# A minibinder on the zinc fingers of Early growth response protein 1

The surface this binder covers on Early growth response protein 1 runs from a loop and helix of one zinc finger, across a linker, and onto the fingers beyond. It mixes nonpolar patches with threonines and positively charged side chains. The binder, 63 residues long, lays two helices against it.

Target sequence: GPLGSERPYACPVESCDRRFSRSDELTRHIRIHTGQKPFQCRICMRNFSRSDHLTTHIRTHTGEKPFACDICGRKFARSDERKRHTKIHLRQKD

Starting binder: MSENLTEEERKQEIINELVDRQDRAYLIVIRVGKELGLSSEEVLKLLKAVGRIGQRLFKRVQQ

This is the structural model for those sequences.
Amino acid sequence: GPLGSERPYACPVESCDRRFSRSDELTRHIRIHTGQKPFQCRICMRNFSRSDHLTTHIRTHTGEKPFACDICGRKFARSDERKRHTKIHLRQKD
Amino acid sequence: MSENLTEEERKQEIINELVDRQDRAYLIVIRVGKELGLSSEEVLKLLKAVGRIGQRLFKRVQQ
Repeated sequence: GPLGSERPYACPVESCDRRFSRSDELTRHIRIHTGQKPFQCRICMRNFSRSDHLTTHIRTHTGEKPFACDICGRKFARSDERKRHTKIHLRQKD
Repeated sequence: MSENLTEEERKQEIINELVDRQDRAYLIVIRVGKELGLSSEEVLKLLKAVGRIGQRLFKRVQQ
């Protein structure tokens, strides 16, 4: 553009007129068209297209103990505690 | 005190790196598609192919 090419990063999809100032904004937007959700909540296994949305979502799991065992539901403050706990279901019980 | 990242935190770091590389591939596809005169539909198909490759890698990291 002229002196203020403000949004040089145009979406290439014909039906979409979105333009962006930064390349990371464009690539984040491209995930809408490709359907990519690379960021997974390890508590509930739900997928998100943005890492900040995943971060906000994790807080809905009651931030004191967000990491629940998918087998028995026991909750932990840290993911390593849950992982170590989850392994007990592979060797015992029943 | 634990100074090591958990396995899940390390997997998240790998996912972040793969996403960065996928984003760079998207930009290359868009630029090359324009230079080659590809249609919008053809560019979108290529972007989806990049996405599918990324998805396979995301799955492997999470196993």

Every structure and every effect on binding here comes from a model's predictions and its scoring of the interface, not from measurement. Mutations are always in the binder, and target residues are labelled as such. Each mutant is made from the running best, at first the starting binder, and compared with it.

## The ends and middle of the interface

What happens when threonine 6 changes to aspartate and valine 43 to alanine?

Prediction: The pair is inferior by the score and is dropped. Thr6 rests against target Asp80, whereas Asp6 forms a salt bridge with target Lys83, as does binder Glu9. Ala43 hardly reaches target Pro12, which valine covers, and binder Glu8 leaves target Arg42. The lost packing may outweigh the new charge pairs, though neither mutation is tested alone.

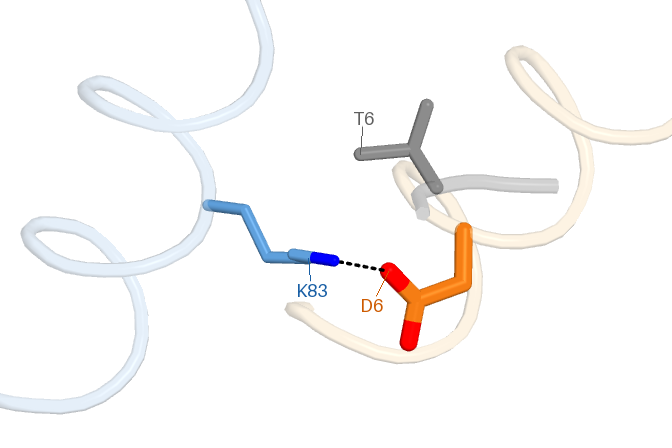
Threonine 6 to aspartate near target Lys83, with the old binder laid onto the new pose; in close-ups the old side chain is gray, the new one orange and target residues blue. Here and below, any dashes link polar atoms that lie close in one sampled model; a bond that most other predictions lack is treated as absent in the text.

How does the binder fare with aspartate 23 to tyrosine and lysine 48 to leucine?

Prediction: This mutant is expected to be very harmful. In the running best, Asp23 hydrogen bonds to target Thr27 and pairs with target Arg31, while Lys48 lies against target Thr34. The model cannot place the mutant reliably, so its contacts are unknown. Replacing a small, charged partner of arginine with a bulky ring is a plausible cause, but Leu48 may contribute.

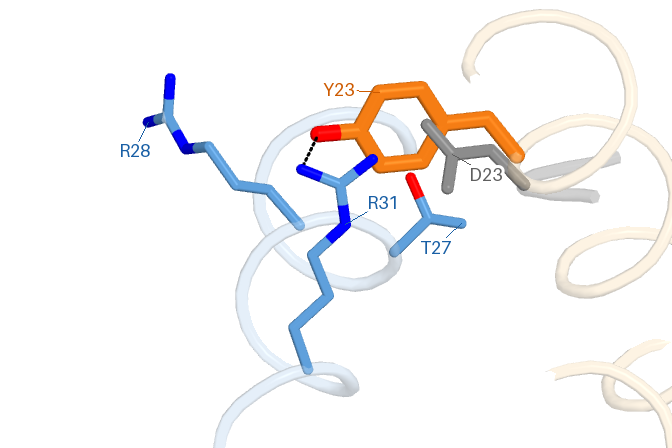
Aspartate 23 to tyrosine, with target Thr27, Arg28 and Arg31.

## The faces of the two helices

What does leucine 47 to phenylalanine do?

Prediction: It is predicted to be deleterious. Leu47, on the second helix, touches target Ile30, and the ring reaches target Pro12 as well. However, binder Asp23 loses its hydrogen bond to target Thr27, and binder Ile30 parts from target Ile30. The larger side chain seems to gain its contact at its neighbours' expense.

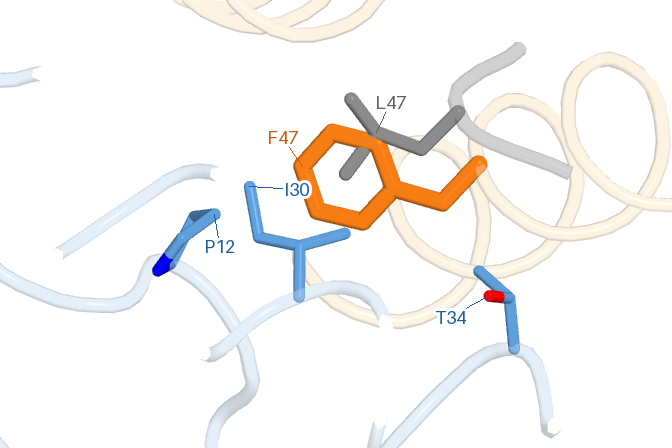
Leucine 47 to phenylalanine among target Pro12, Ile30 and Thr34.

What follows from glutamine 55 to tyrosine?

Prediction: The mutation is about neutral by the score and is not kept. Both side chains only graze target Gln36, so the ring apparently finds little surface to cover.

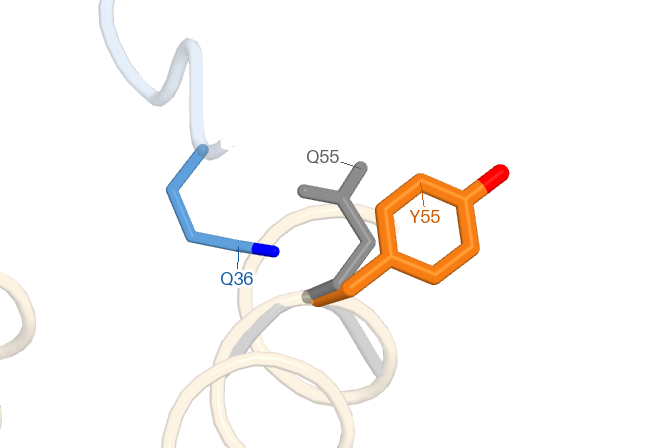
Glutamine 55 to tyrosine beside target Gln36, with the old binder laid onto the new pose.

How do tyrosine 26 to phenylalanine and glutamine 62 to asparagine fare together?

Prediction: They are predicted to be beneficial, and this mutant becomes the running best. Phe26 gives up tyrosine's hydrogen bond to target Thr34 but still lies against target Thr27, Ile30 and Thr34, whose methyl groups suit a nonpolar ring. Asn62 keeps the contact with target Gln40, and its backbone gains a hydrogen bond to target Arg42. Either mutation, or both, could be responsible.

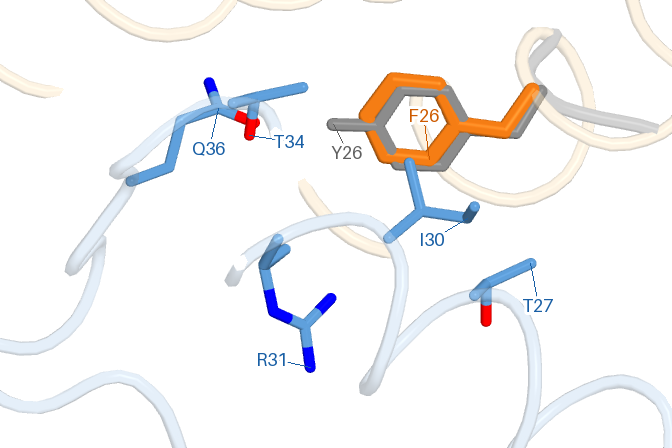
Tyrosine 26 to phenylalanine near target Thr27, Ile30 and Thr34, with the old binder laid onto the new pose.

What is the effect of changing the binder's isoleucine 30 to alanine?

Prediction: The result is far inferior by the score. The isoleucine sits against target Pro12 and Ile30, and with alanine the model finds no dependable binding arrangement. A lone methyl group is probably too small to cover this nonpolar patch.

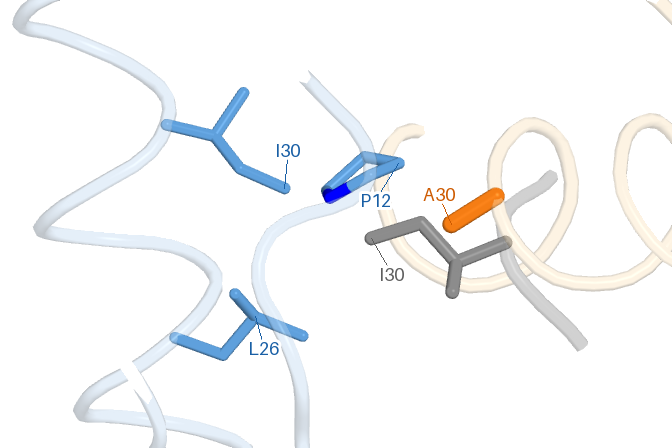
Binder isoleucine 30 to alanine, facing target Pro12, Leu26 and Ile30.

What comes of leucine 44 to tryptophan?

Prediction: This mutation is predicted to be helpful and joins the running best. Leu44 touches only target Val13, while Trp44 spans target Val13, His33 and Thr34. Nearby, binder Leu47 shifts from target Ile30 to Pro12, Phe26 leaves target Thr34, and Ser40 loses its hydrogen bond to the backbone of target Pro12. The broad indole ring, bridging the target's loop and helix, appears to more than repay those losses.

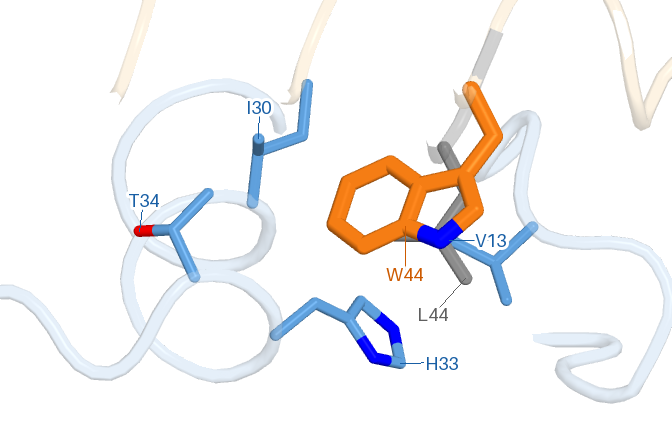
Leucine 44 to tryptophan, with target Val13, Ile30, His33 and Thr34.

How does phenylalanine 26 to isoleucine compare?

Prediction: Isoleucine is inferior by the score, so Phe26 stays. Both residues contact target Thr27 and Ile30, and binder Leu47 moves back from target Pro12 to Ile30. These contacts explain little. Isoleucine branches close to the backbone and may fit this helical site less comfortably.

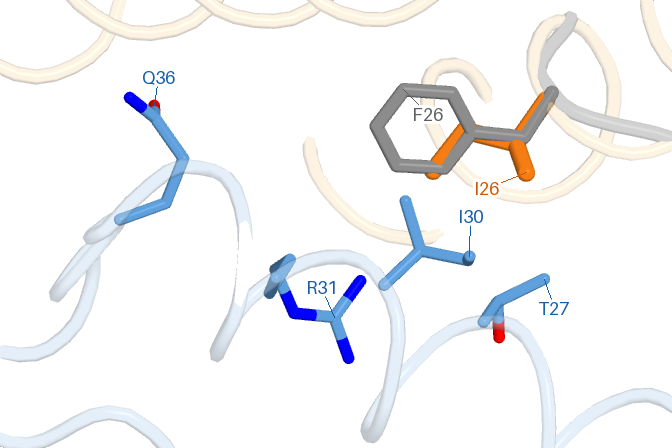
Phenylalanine 26 to isoleucine, with target Thr27, Ile30, Arg31 and Gln36.

## Around the target's arginines

What happens with glutamate 8 to glutamine?

Prediction: The mutant is superior by the score and becomes the running best. Glu8 simply leans on target Arg42. Gln8 keeps that contact, reaches target Ile58 and hydrogen bonds to the backbone of target Gln40 and Arg42. Binder Gln12 also gains hydrogen bonds to target Ser51 and Thr55 and a contact with target Leu54. Unlike a carboxylate, an amide can both donate and accept hydrogen bonds, which likely seats this end of the helix.

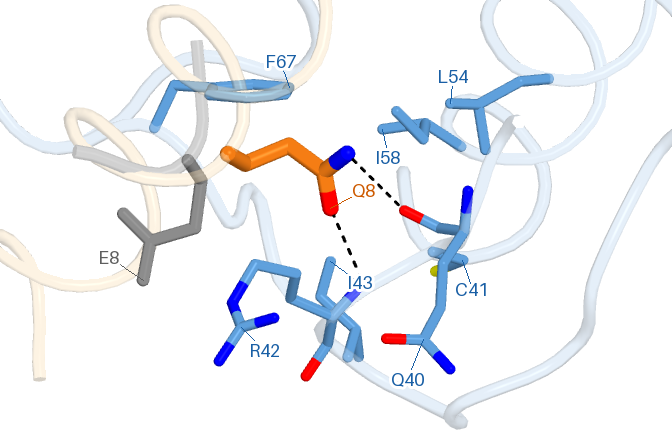
Glutamate 8 to glutamine near target Gln40, Arg42 and Ile58, with the old binder laid onto the new pose.

What about lysine 11 to glutamate together with aspartate 23 to asparagine?

Prediction: The combination is computed to be strongly deleterious. Lys11 lies close to the like charge of target Arg42, so glutamate looks attractive on paper, but Asn23 lacks the charge for a salt bridge with target Arg31. That loss may dominate, although the mutant's placement is too uncertain to show contacts and the two effects cannot be separated.

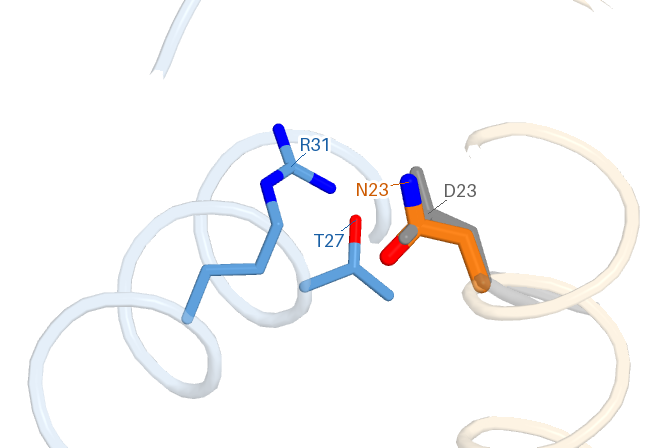
Aspartate 23 to asparagine near target Thr27 and Arg31, with the mutant laid onto the earlier pose.

What do serine 2 to phenylalanine and glutamine 63 to tryptophan do?

Prediction: They are predicted to be very harmful. Ser2 has no consistent contact with the target, and Gln63 only brushes target Arg42, yet with aromatic residues at both ends the model no longer settles on a complex. The old contacts do not explain so large a change.

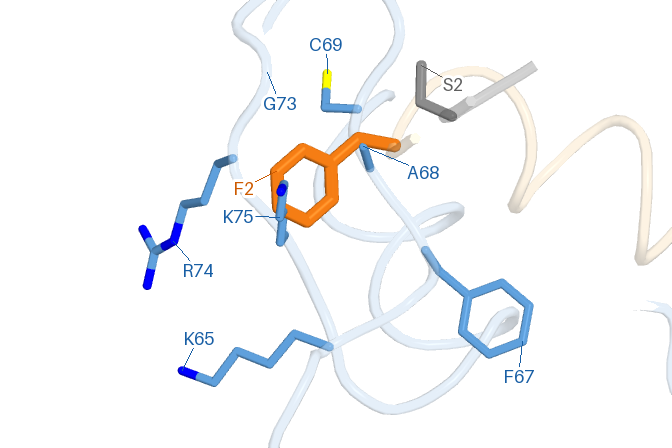
Serine 2 to phenylalanine, laid onto the earlier pose, with target residues including Lys65, Phe67 and Arg74.

How does the binder respond to asparagine 62 to glutamate?

Prediction: By the score, this mutant is far inferior. In the running best, Asn62 hydrogen bonds to the backbone of target Pro38, and its own backbone bonds to target Arg42. Glu62 still touches target Gln40 and makes a salt bridge with target Arg42, but both hydrogen bonds vanish. As at position 8, a neutral amide seems to suit the target's exposed backbone better than an acid does, even beside an arginine.

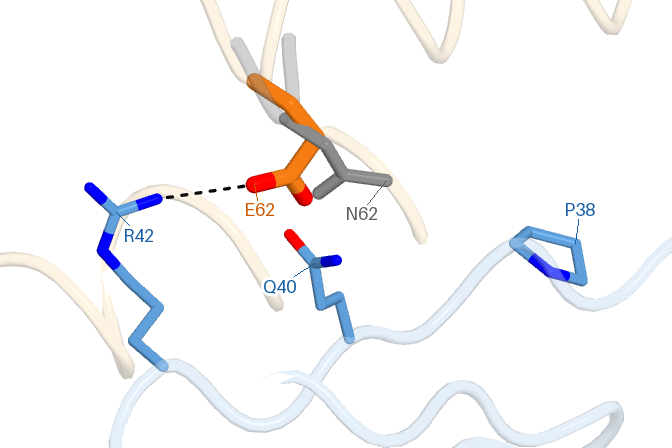
Asparagine 62 to glutamate, with target Pro38, Gln40 and Arg42.

What results from glutamine 8 to phenylalanine plus valine 19 to aspartate?

Prediction: The pair is expected to be harmful. Phe8 retains only the contact with target Arg42, and binder Gln12 loses its hydrogen bonds to target Ser51. Asp19 gains a salt bridge with target Arg31 and stays on target Phe39, but leaves target Pro38. Binder Glu3 also pairs with target Arg42. The new charge pairs apparently fail to offset the lost hydrogen bonds and packing, though each mutation's share is unknown.

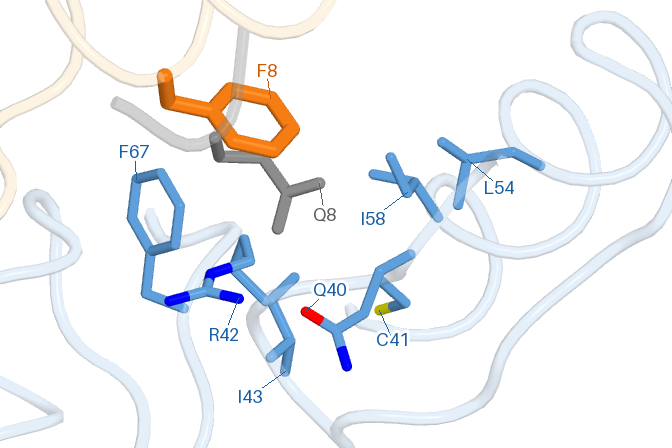
Glutamine 8 to phenylalanine, with target residues including Gln40, Arg42, Leu54 and Ile58.

## The target's first helix and the interface rim

What does leucine 27 to lysine bring?

Prediction: It is predicted to be strongly deleterious. Both side chains lie against target Ser23 and Thr27, so the contacts alone give no reason. One possibility is that lysine's charge is partly shielded from water here, with no salt bridge to compensate.

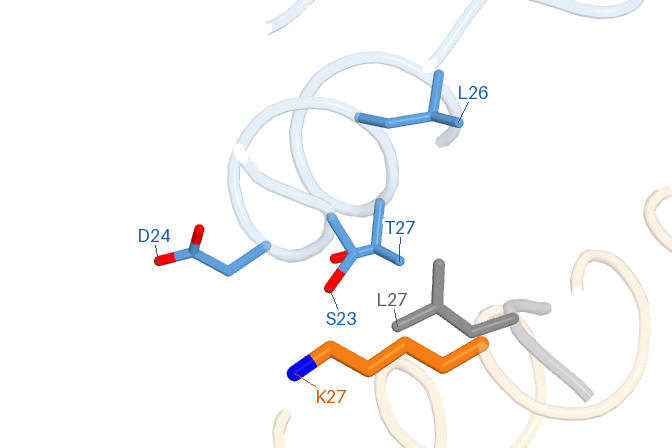
Leucine 27 to lysine, facing target Ser23, Asp24, Leu26 and Thr27.

How does a mutant with phenylalanine 26 to histidine and asparagine 62 to methionine fare?

Prediction: It scores as far inferior to the running best, and no trustworthy complex emerges. Histidine brings a more polar ring to the site facing target Thr27 and Ile30, while methionine cannot reproduce asparagine's hydrogen bond to the backbone of target Pro38. Either could account for the drop.

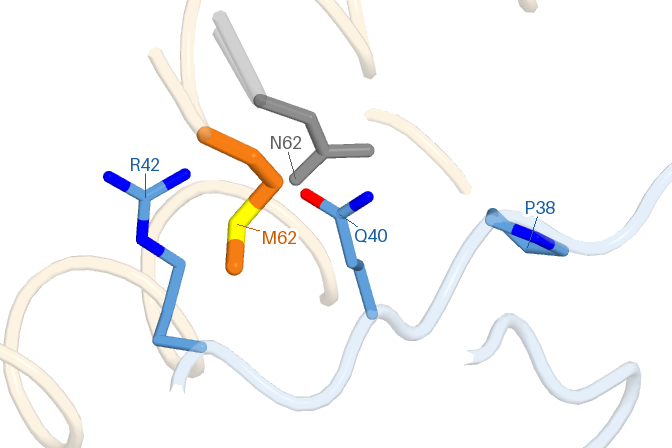
Asparagine 62 to methionine, with target Pro38, Gln40 and Arg42.

What is the effect of glutamate 9 to glutamine?

Prediction: The mutation is predicted to be harmless but offers no clear gain, and Glu9 stays. Neither residue holds a steady contact with the target. The substitution favored at position 8 presumably has nothing to engage one step around the helix.

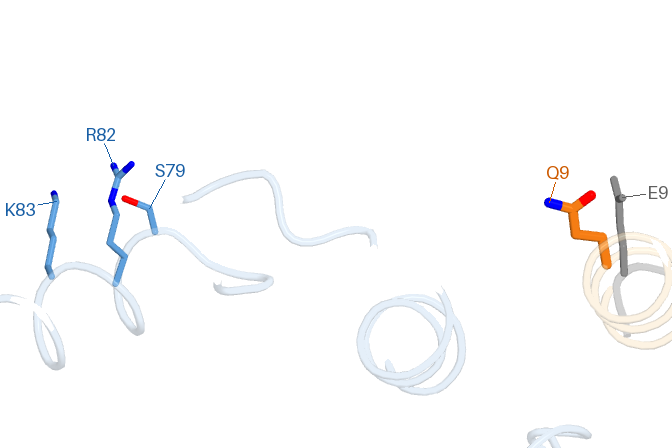
Glutamate 9 to glutamine, with target Ser79, Arg82 and Lys83.

What happens with aspartate 23 to glutamate?

Prediction: The change is computed to be very harmful. Asp23 engages target Thr27 and Arg31 at once, whereas the Glu23 mutant cannot be positioned with confidence. The charge is unchanged and the side chain is just one methylene longer, which suggests that this site depends on exact reach.

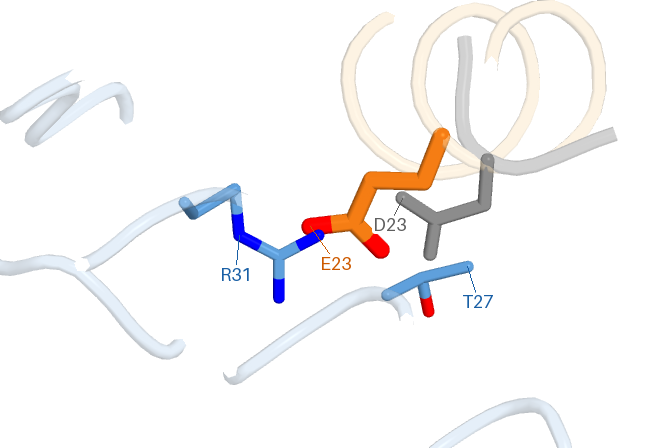
Aspartate 23 to glutamate near target Thr27 and Arg31, with the mutant laid onto the earlier pose.

What follows from glutamine 22 to valine with aspartate 23 to proline?

Prediction: Together they are predicted to be highly deleterious, and the binding geometry becomes uncertain. The new side chains cannot make the hydrogen bond from Gln22 to target Gln36 or the polar links from Asp23 to target Thr27 and Arg31. Proline may also kink the helix.

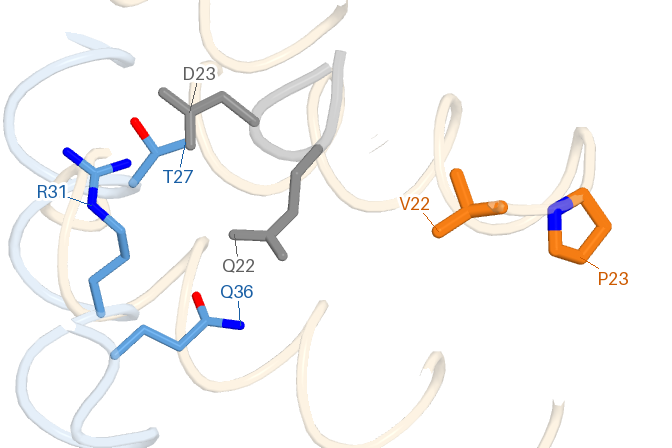
Glutamine 22 to valine and aspartate 23 to proline, laid onto the earlier pose, with target Thr27, Arg31 and Gln36.

How does phenylalanine 26 to methionine turn out?

Prediction: It is roughly neutral by the score, and Phe26 is retained. The ring contacts target Thr27 and Ile30, while Met26 only skims target Ile30. An aromatic ring therefore seems dispensable. Since isoleucine keeps both contacts yet scores lower, shape may matter more here than the extent of contact.

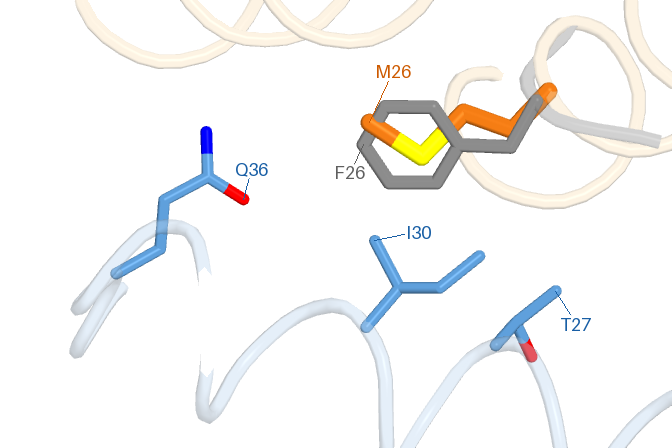
Phenylalanine 26 to methionine, with target Thr27, Ile30 and Gln36.

## The whole interface

The best design overall carries glutamate 8 to glutamine, tyrosine 26 to phenylalanine, leucine 44 to tryptophan and glutamine 62 to asparagine. It is far superior to the starting binder by the score, and its interface is predicted with confidence.

Final binder: MSENLTEQERKQEIINELVDRQDRAFLIVIRVGKELGLSSEEVWKLLKAVGRIGQRLFKRVNQ

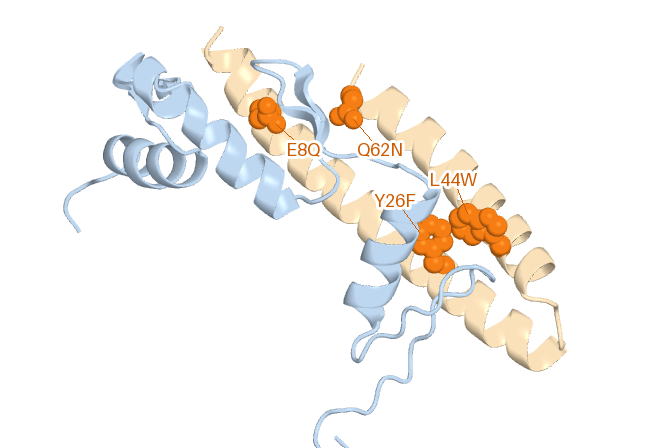
The final complex, with the target pale blue, the binder pale orange and the side chains that differ from the start as orange spheres.

The predictions favor neutral amides where the target exposes its backbone: binder Gln8 at target Gln40 and Arg42, Gln12 at target Ser51, and Asn62 at target Pro38. In the middle they favor a short acid, Asp23, against target Thr27 and Arg31. Every mutant that replaces it scores far lower, although only glutamate is tested alone.

Around these polar contacts, the predictions favor nonpolar side chains of suitable size: a broad Trp44 across target Val13, His33 and Thr34, binder Ile30 and Leu47 at target Pro12, Leu27 against the target's first helix, and phenylalanine or methionine at position 26. Binder Ile15, Val19 and Phe58 cover the patch formed by target Pro38 and Phe39, though none is varied on its own.

The predictions argue against shrinking binder position 30, enlarging 47 to phenylalanine, lengthening 23, or placing isoleucine at 26, lysine at 27, an acid at 8 or 62, or aromatic residues at both ends. Despite the target's positive charge, they favor keeping packing and backbone hydrogen bonds over trading them for new salt bridges.